# Reading a Binding Site, Edit by Edit

One arginine stands out on this target: a positive charge on a helix that also presents a tryptophan, a tyrosine and a leucine. The target is an ABC transporter ATPase from Cytophaga, perhaps one domain of it, and the binder is a 69-residue miniprotein. Every structure here, and every change in affinity, is a model's prediction and not a laboratory observation.

Target: MLVPFEQLSDQSKVWIYATQAPFTRDQIDCITHELKAFTANWQAHGADLKASFEIKYNHFIVIGVDEEHHAPSGCSIDKSVQVIKNIESKLNIDLMNRMVVYVLEGDSVQIIKSKDIPAAIERGSLHTDSQVFDNTITGMVKYRTHWISSAQSTWLNRYFTLV

Starting binder: QRERLIREYTSYVAKMARLRADYAQLAARYNQARDRHEKQKIEFQMEDVAFLAEFIREKFRQFLRELAQ

Predicted complex (target, then binder):
């Protein structure tokens, strides 16, 4: 059951997928079509899941399920991963590369590969106040309030304390 | 200088102990996770901790090489 994303409750679970190269218009149209079909028919144990998605900054796909309505099963979550894998194959893009930092600079998204984090800190292109996307977030409250946060307030904090 | 070596070694040991504890905590969460999405997110965090540990280890090796000159 597809709803407007803003109708998902604070009890919703979220999954964030990201691409290093920005989505083209044609890719956004394809992703939108696939995810509309998937979320409209998404079920766990024969019950409709209250779900939604959004595409942000031409880099991110966010999928949400409202657990206050009906909780997903492990099987139903695996189906959501499969739809992302099908999109990856169809568009020849990588949405599951976890070893990338996404930095908001003005209206554009810059990337830093994880292996380059120490060098980026040393040269000043990544610093404690850098606005970064915390794609490790799994809950709606944190997504709405902390998805874009200072680097020091995210998992990156250990780099500023240990490097 | 001996004081600098002691300070750097003590710092290195403390950092590695923190990272080892972080990794152990993540491994426990991984074993308790019920779905593949959650396991994958924890795996990312474990890989990140492992990378940072190797980076800190190599920085300490570089310090030791510099000290030997």

That arginine is the target's R158, near W155, Y159 and L162. A second arginine, R98, sits in a loop beside M99. The binder meets the site with helix 1, helix 2 and the loop between them. The template is the best design so far, and each mutant is the template plus the edits named.

## 1. F44W/E47R

Problem: Both edits sit on the binder's helix 2. F44 becomes a larger aromatic, and E47 swaps negative charge for positive. How does the mutant fare?

Solution: Predicted affinity falls, so the template stays. F44 packs on the target's R98, M99, T136 and W155, while E47 forms a salt bridge with R98. The mutant's pose is too uncertain to read new contacts. A likely factor is that R47 would bring positive charge towards the positive R98.

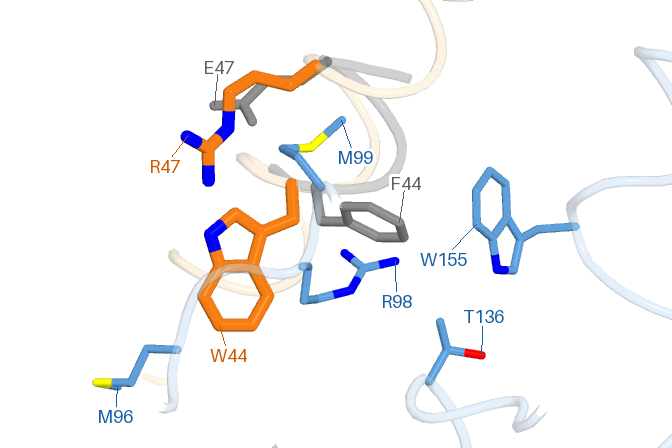
Old side chains in gray, new ones in orange and target residues in blue: F44W/E47R near M96, R98, M99, T136 and W155. The close-ups each come from a single predicted structure, whose polar contacts are dashed; the discussion ignores those that don't recur across predictions.

## 2. F44P/E47A/F55G

Problem: Three helix 2 residues shrink or change shape, one of them to proline. What happens to the prediction?

Solution: A large fall in predicted affinity; the template is unchanged. The template's F44 packs on R98, M99, T136 and W155, E47 pairs with R98, and F55 packs on P118 and V163. No reliable pose replaces these contacts. Proline tends to disrupt helices, and two aromatic rings vanish, so the loss is unsurprising, though it can't be divided among the edits.

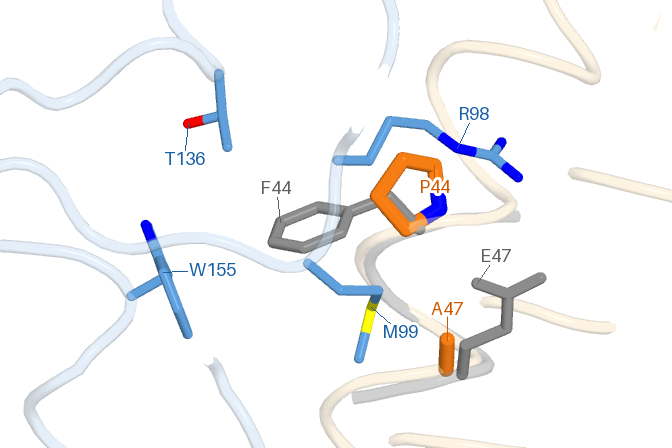
F44P/E47A, with the mutant laid onto the earlier design's pose, near R98, M99, T136 and W155.

## 3. D22W/V49Y

Problem: D22 on helix 1 and V49 on helix 2 both become large aromatics. Does the added ring surface pay?

Solution: It doesn't: predicted affinity falls and the template holds. Both residues work on R158, D22 through a salt bridge and V49 by packing. The model gives the mutant no dependable placement. Two bulky rings may be hard to fit around one arginine, but the edits aren't separated.

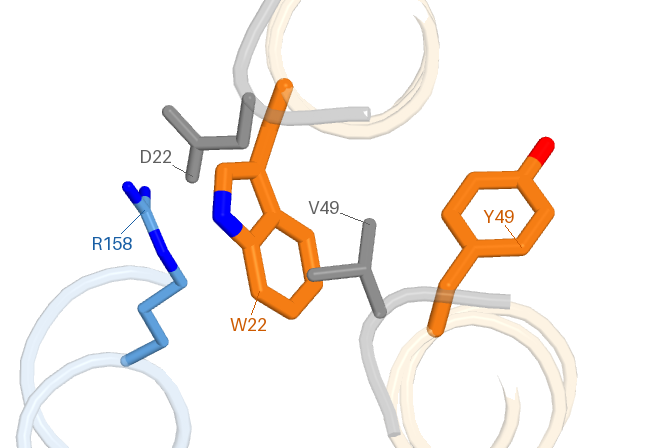
D22W/V49Y near the target's R158.

## 4. K15I/H37R/F44Y

Problem: Helix 1 loses a lysine's charge, while helix 2 gains an arginine and a tyrosine. Which way does affinity go?

Solution: Predicted affinity falls far, and the template remains. K15 packs on L162 and hydrogen-bonds to its backbone; H37 hydrogen-bonds to W15 and Y17 and packs on W15, I77 and V81; F44 packs on R98, M99, T136 and W155. The new pose is unclear. Losing the lysine's hydrogen-bonding group is one plausible cost among three edits.

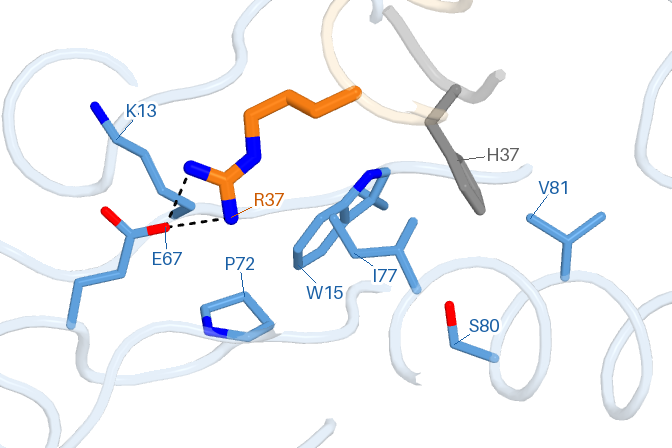
H37R near K13, W15, E67, P72, I77, S80 and V81 of the target.

## 5. E43R/F51N/I56V

Problem: All three edits lie on helix 2: a charge reversal, a ring traded for a polar group, and a slight trim. What is the net effect?

Solution: Predicted affinity is about the same, and the template is kept. E43 loses its salt bridge with R98, and I56 its packing on L162. F51, which packs on K115, P118 and Y159, gives way to N51, which hydrogen-bonds to Y159 and to the backbone of S114. Elsewhere, D48 loses its salt bridge with R158, while K59 gains one with the target's E122. Gains and losses may roughly cancel.

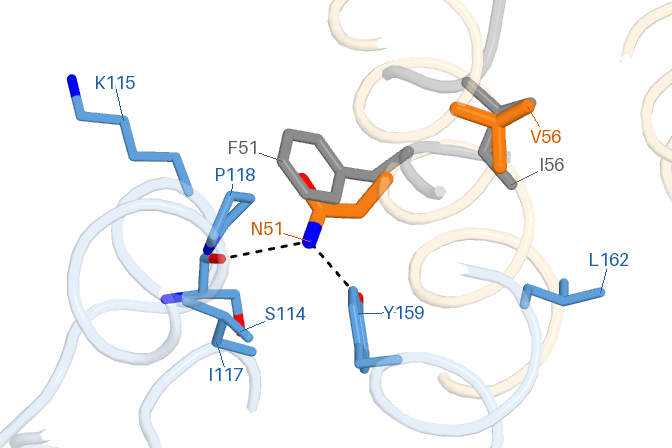
F51N/I56V near S114, K115, I117, P118, Y159 and L162.

## 6. H37Y/E47D

Problem: On helix 2, a histidine becomes tyrosine and a glutamate becomes the shorter aspartate. Is this a better binder?

Solution: Yes, by prediction: affinity rises, and this mutant becomes the template. H37 bonds to W15 and Y17 and packs on W15, I77 and V81. Y37 packs on W15 and Y17 and hydrogen-bonds to the backbone of I16. D47 loses E47's salt bridge with R98 and has no lasting contact. Tyrosine's larger ring probably suits this aromatic patch, though the edits came together.

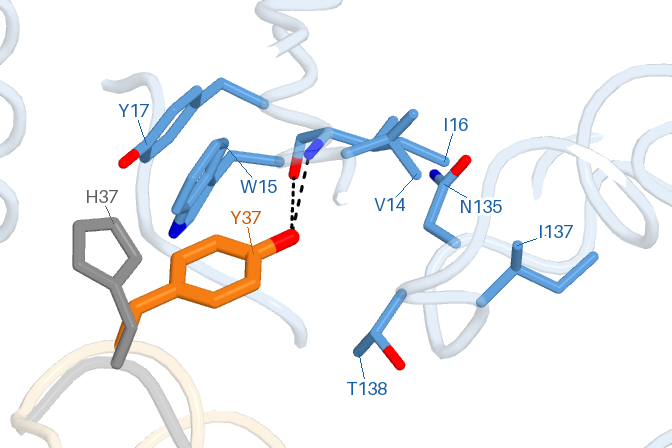
H37Y near V14, W15, I16, Y17, N135, I137 and T138.

## 7. K15Y/F44Y/V49H

Problem: Helix 1 gains a tyrosine, and helix 2 a tyrosine and a histidine. Does the new template tolerate them?

Solution: Predicted affinity drops sharply, so the template stands. There, K15 packs on L162 and bonds to its backbone, F44 packs on M96 and R98, and V49 packs on R158. The mutant's arrangement can't be read with confidence. All three edits add polar aromatics, which may fit these spots poorly.

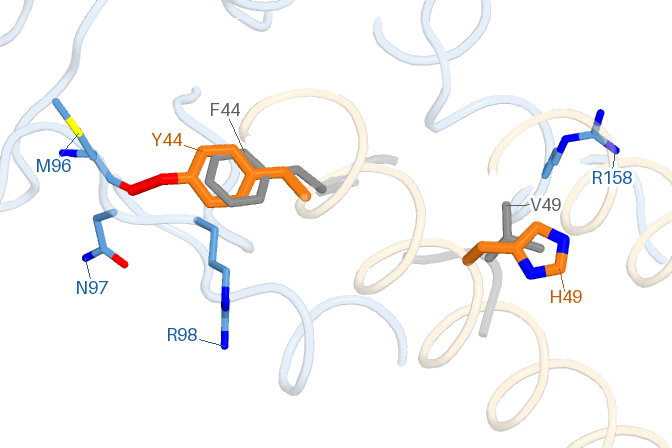
F44Y/V49H near M96, N97, R98 and R158.

## 8. D35F/L52I

Problem: The loop's aspartate becomes phenylalanine, and a helix 2 leucine becomes its isomer. What follows?

Solution: Predicted affinity falls far; the template doesn't change. D35 has a salt bridge with the target's K13 and packs on I77. F35 packs on G74, C75 and D78 instead. I52 still packs on R158 and Y159, as L52 does. Y37, however, loses W15 and the backbone of I16, turning to G74 and I77. The lost charge pair may contribute.

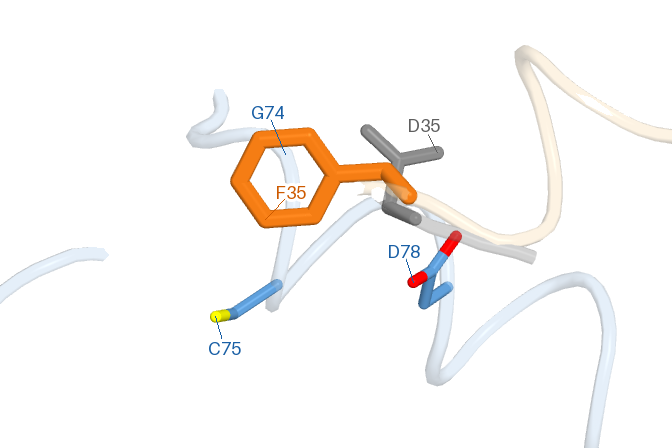
D35F near G74, C75 and D78, with the old binder laid onto the new pose.

## 9. K15L/R18Q/F44L

Problem: Helix 1 loses two positive charges, and helix 2 trades a ring for leucine. Can greasy contact compensate?

Solution: No: the predicted affinity is much lower, and the template survives. L15 keeps K15's packing on L162 but not the bond to its backbone. R18 also packs on L162, whereas Q18 only grazes R158. L44 retains R98 but loses M96. D48 gives up its salt bridge with R158 and its hydrogen bond to Y159. Fewer polar links probably hurt.

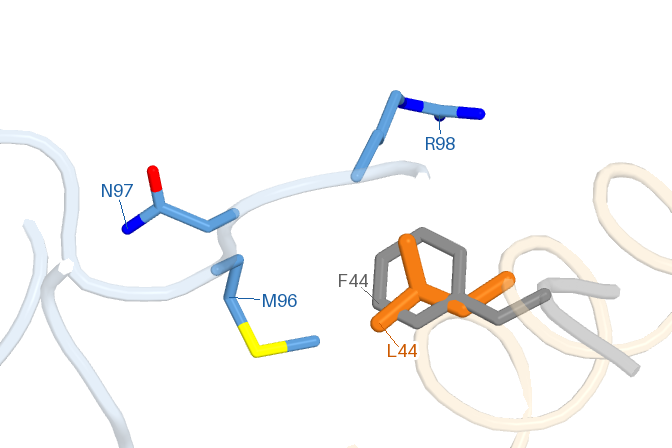
F44L near M96, N97 and R98.

## 10. K41G/L52M

Problem: On helix 2, a lysine loses its side chain and a leucine becomes methionine. What does the model say?

Solution: It says affinity falls far, leaving the template in place. K41 hydrogen-bonds to the backbones of I16 and N135, and L52 packs on R158 and Y159. The mutant's pose is not trustworthy. Glycine has no side chain to offer and loosens helices, a likely part of the cost.

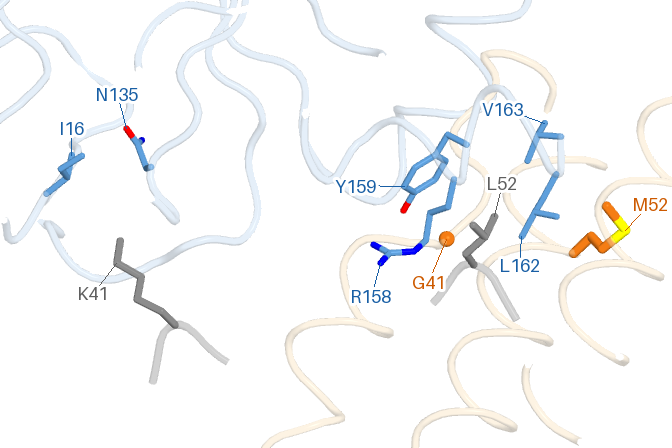
L52M/K41G, with the mutant laid onto the earlier design's pose, near I16, N135, R158, Y159, L162 and V163.

## 11. F51P/I56Y

Problem: Helix 2 receives a proline at 51 and a bulky tyrosine at 56. Better or worse?

Solution: Far worse in predicted affinity; the template carries on. F51 packs on K115, P118 and Y159, while I56 makes only faint contact with L162. No clear pose emerges for the mutant. Proline within a helix is the simplest suspect, but Y56 can't be cleared.

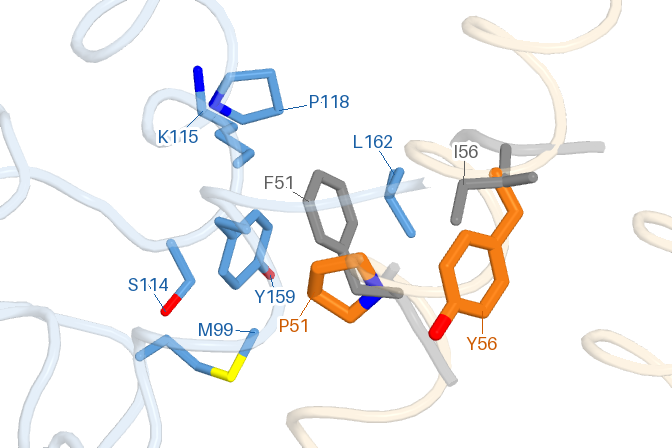
F51P/I56Y near M99, S114, K115, P118, Y159 and L162.

## 12. R18Q/L52M

Problem: Helix 1 loses a positive charge, and helix 2 swaps leucine for flexible methionine. Where does affinity go?

Solution: Predicted affinity again falls far, and the template is retained. Q18 loses R18's packing on L162. M52 keeps L52's contacts with R158 and Y159 and adds L162 and V163. The contacts don't explain so large a drop.

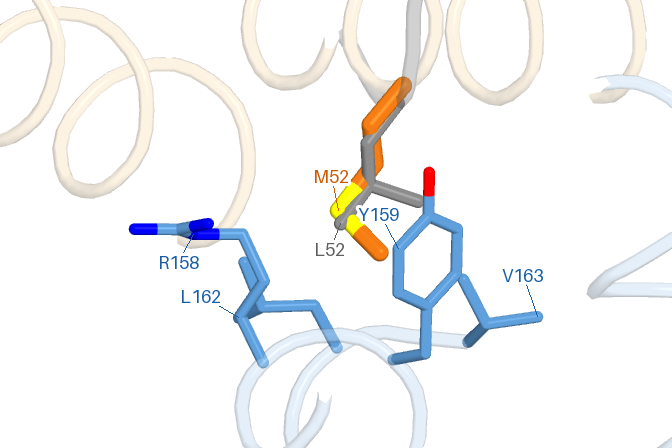
L52M near R158, Y159, L162 and V163.

## 13. K15R/R18H/L19F

Problem: Three helix 1 neighbours change, with K15 keeping its positive charge. Is that enough?

Solution: It isn't: predicted affinity falls far, and the template persists. K15, R18 and L19 all pack on L162, and K15 also bonds to its backbone. The model can't place the mutant securely. Changing three side chains around one leucine may upset the fit.

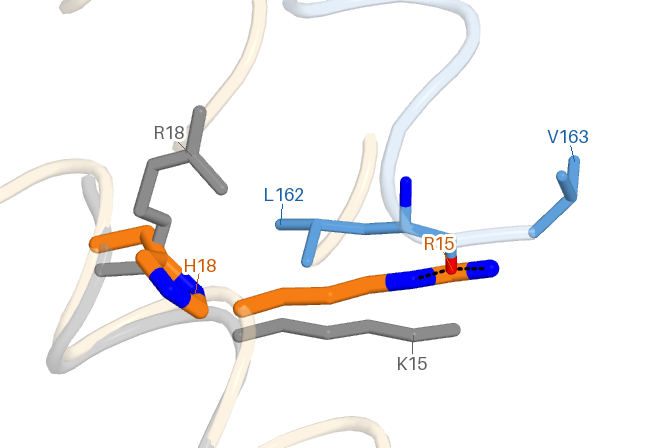
K15R/R18H near L162 and V163.

## 14. D48N/F55Y/I56S

Problem: Helix 2 loses a negative charge, gains a hydroxyl on a ring, and swaps isoleucine for serine. What is the result?

Solution: A steep fall in predicted affinity; no new template. D48 has a salt bridge with R158, a hydrogen bond to Y159, and packing on W155 and Y159. N48 bonds to S114 and Y159 and packs on W155, but an uncharged side chain can't form the salt bridge. Y55 keeps P118 and loses V163. S56 loses I56's weak touch on L162. The missing charge pair is a reasonable suspect.

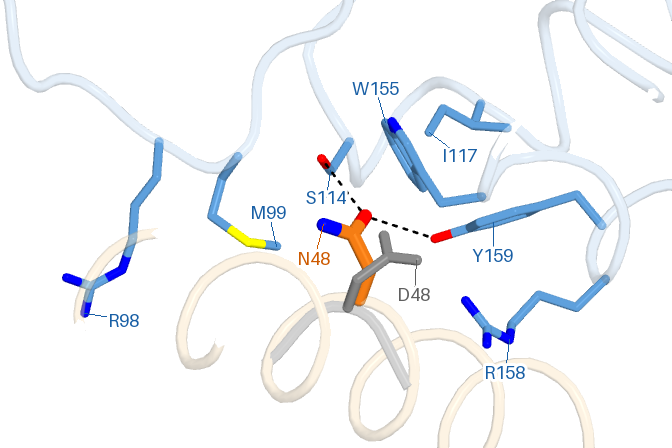
D48N near R98, M99, S114, I117, W155, R158 and Y159.

## 15. D22Q/K41I

Problem: A charge disappears from each helix: D22 becomes glutamine, and K41 becomes isoleucine. What does that do?

Solution: Predicted affinity rises by a large margin, and the mutant becomes the template. D22's salt bridge with R158 becomes a hydrogen bond from Q22. K41's bonds to the backbones of I16 and N135 give way to I41 packing on R98 and T136. Greasy contact at 41 may outweigh the lost polar links, though neither edit is tested alone.

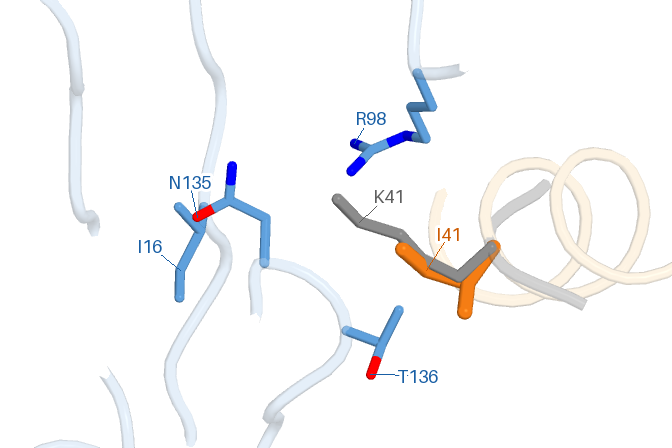
K41I near I16, R98, N135 and T136.

## 16. R18I/Q22M/F51L

Problem: Two helix 1 residues and one on helix 2 become aliphatic or nearly so. Does the template gain?

Solution: It does: predicted affinity rises, and this mutant takes over as template. R18 hardly meets L162, but I18 packs on it. M22 packs on R158 where Q22 hydrogen-bonds. F51 packs on S114, K115, P118 and Y159; L51 keeps the first two and adds M99. Q45 gains a hydrogen bond to R158. More nonpolar packing probably helps, with credit shared.

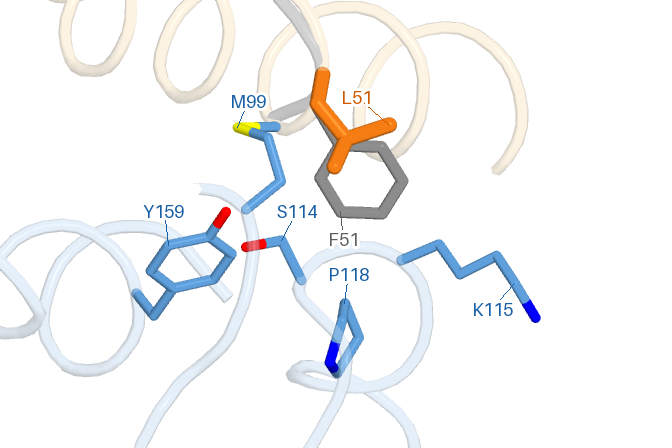
F51L near M99, S114, K115, P118 and Y159.

## The finished design

The last mutant is the overall best, with predicted affinity far above the start's.

Final binder: QRERLIREYTSYVAKMAILRAMYAQLAARYNQARDRYEKQIIEFQMDDVALLAEFIREKFRQFLRELAQ

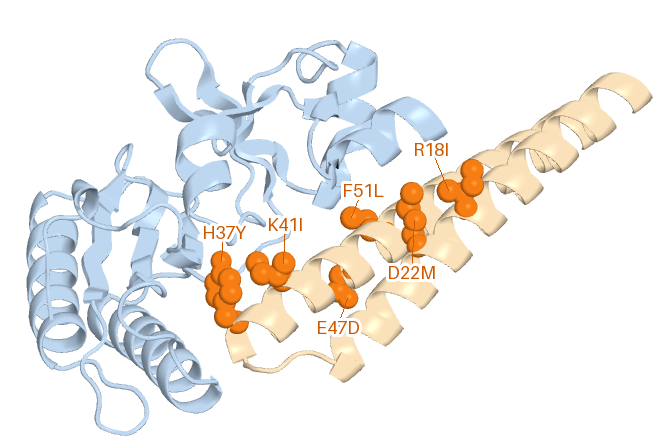
The whole final complex, target pale blue and binder pale orange, with side chains that differ from the start as orange spheres.

## What this target wants from a binder

The predictions favor a largely nonpolar helix 1 face against L162 and R158: isoleucine at 18, leucine at 19 and methionine at 22, with K15 kept for its bond to L162's backbone. R158 accepts a charged, polar or greasy partner at 22, but the one aromatic tried there came with a loss.

On helix 2, they favor tyrosine at 37 for W15 and Y17, isoleucine at 41 for R98 and T136, and phenylalanine at 44, where every replacement accompanied a fall. Leucine suits 51, L52 and F55 are best left alone, and D48 is worth keeping for R158 and Y159. The salt bridge from 47 to R98 seems dispensable.

Avoid proline in helix 2, positive charge at 47, and larger side chains at 49. Most edits were tested in company, so these remain leanings, not proofs.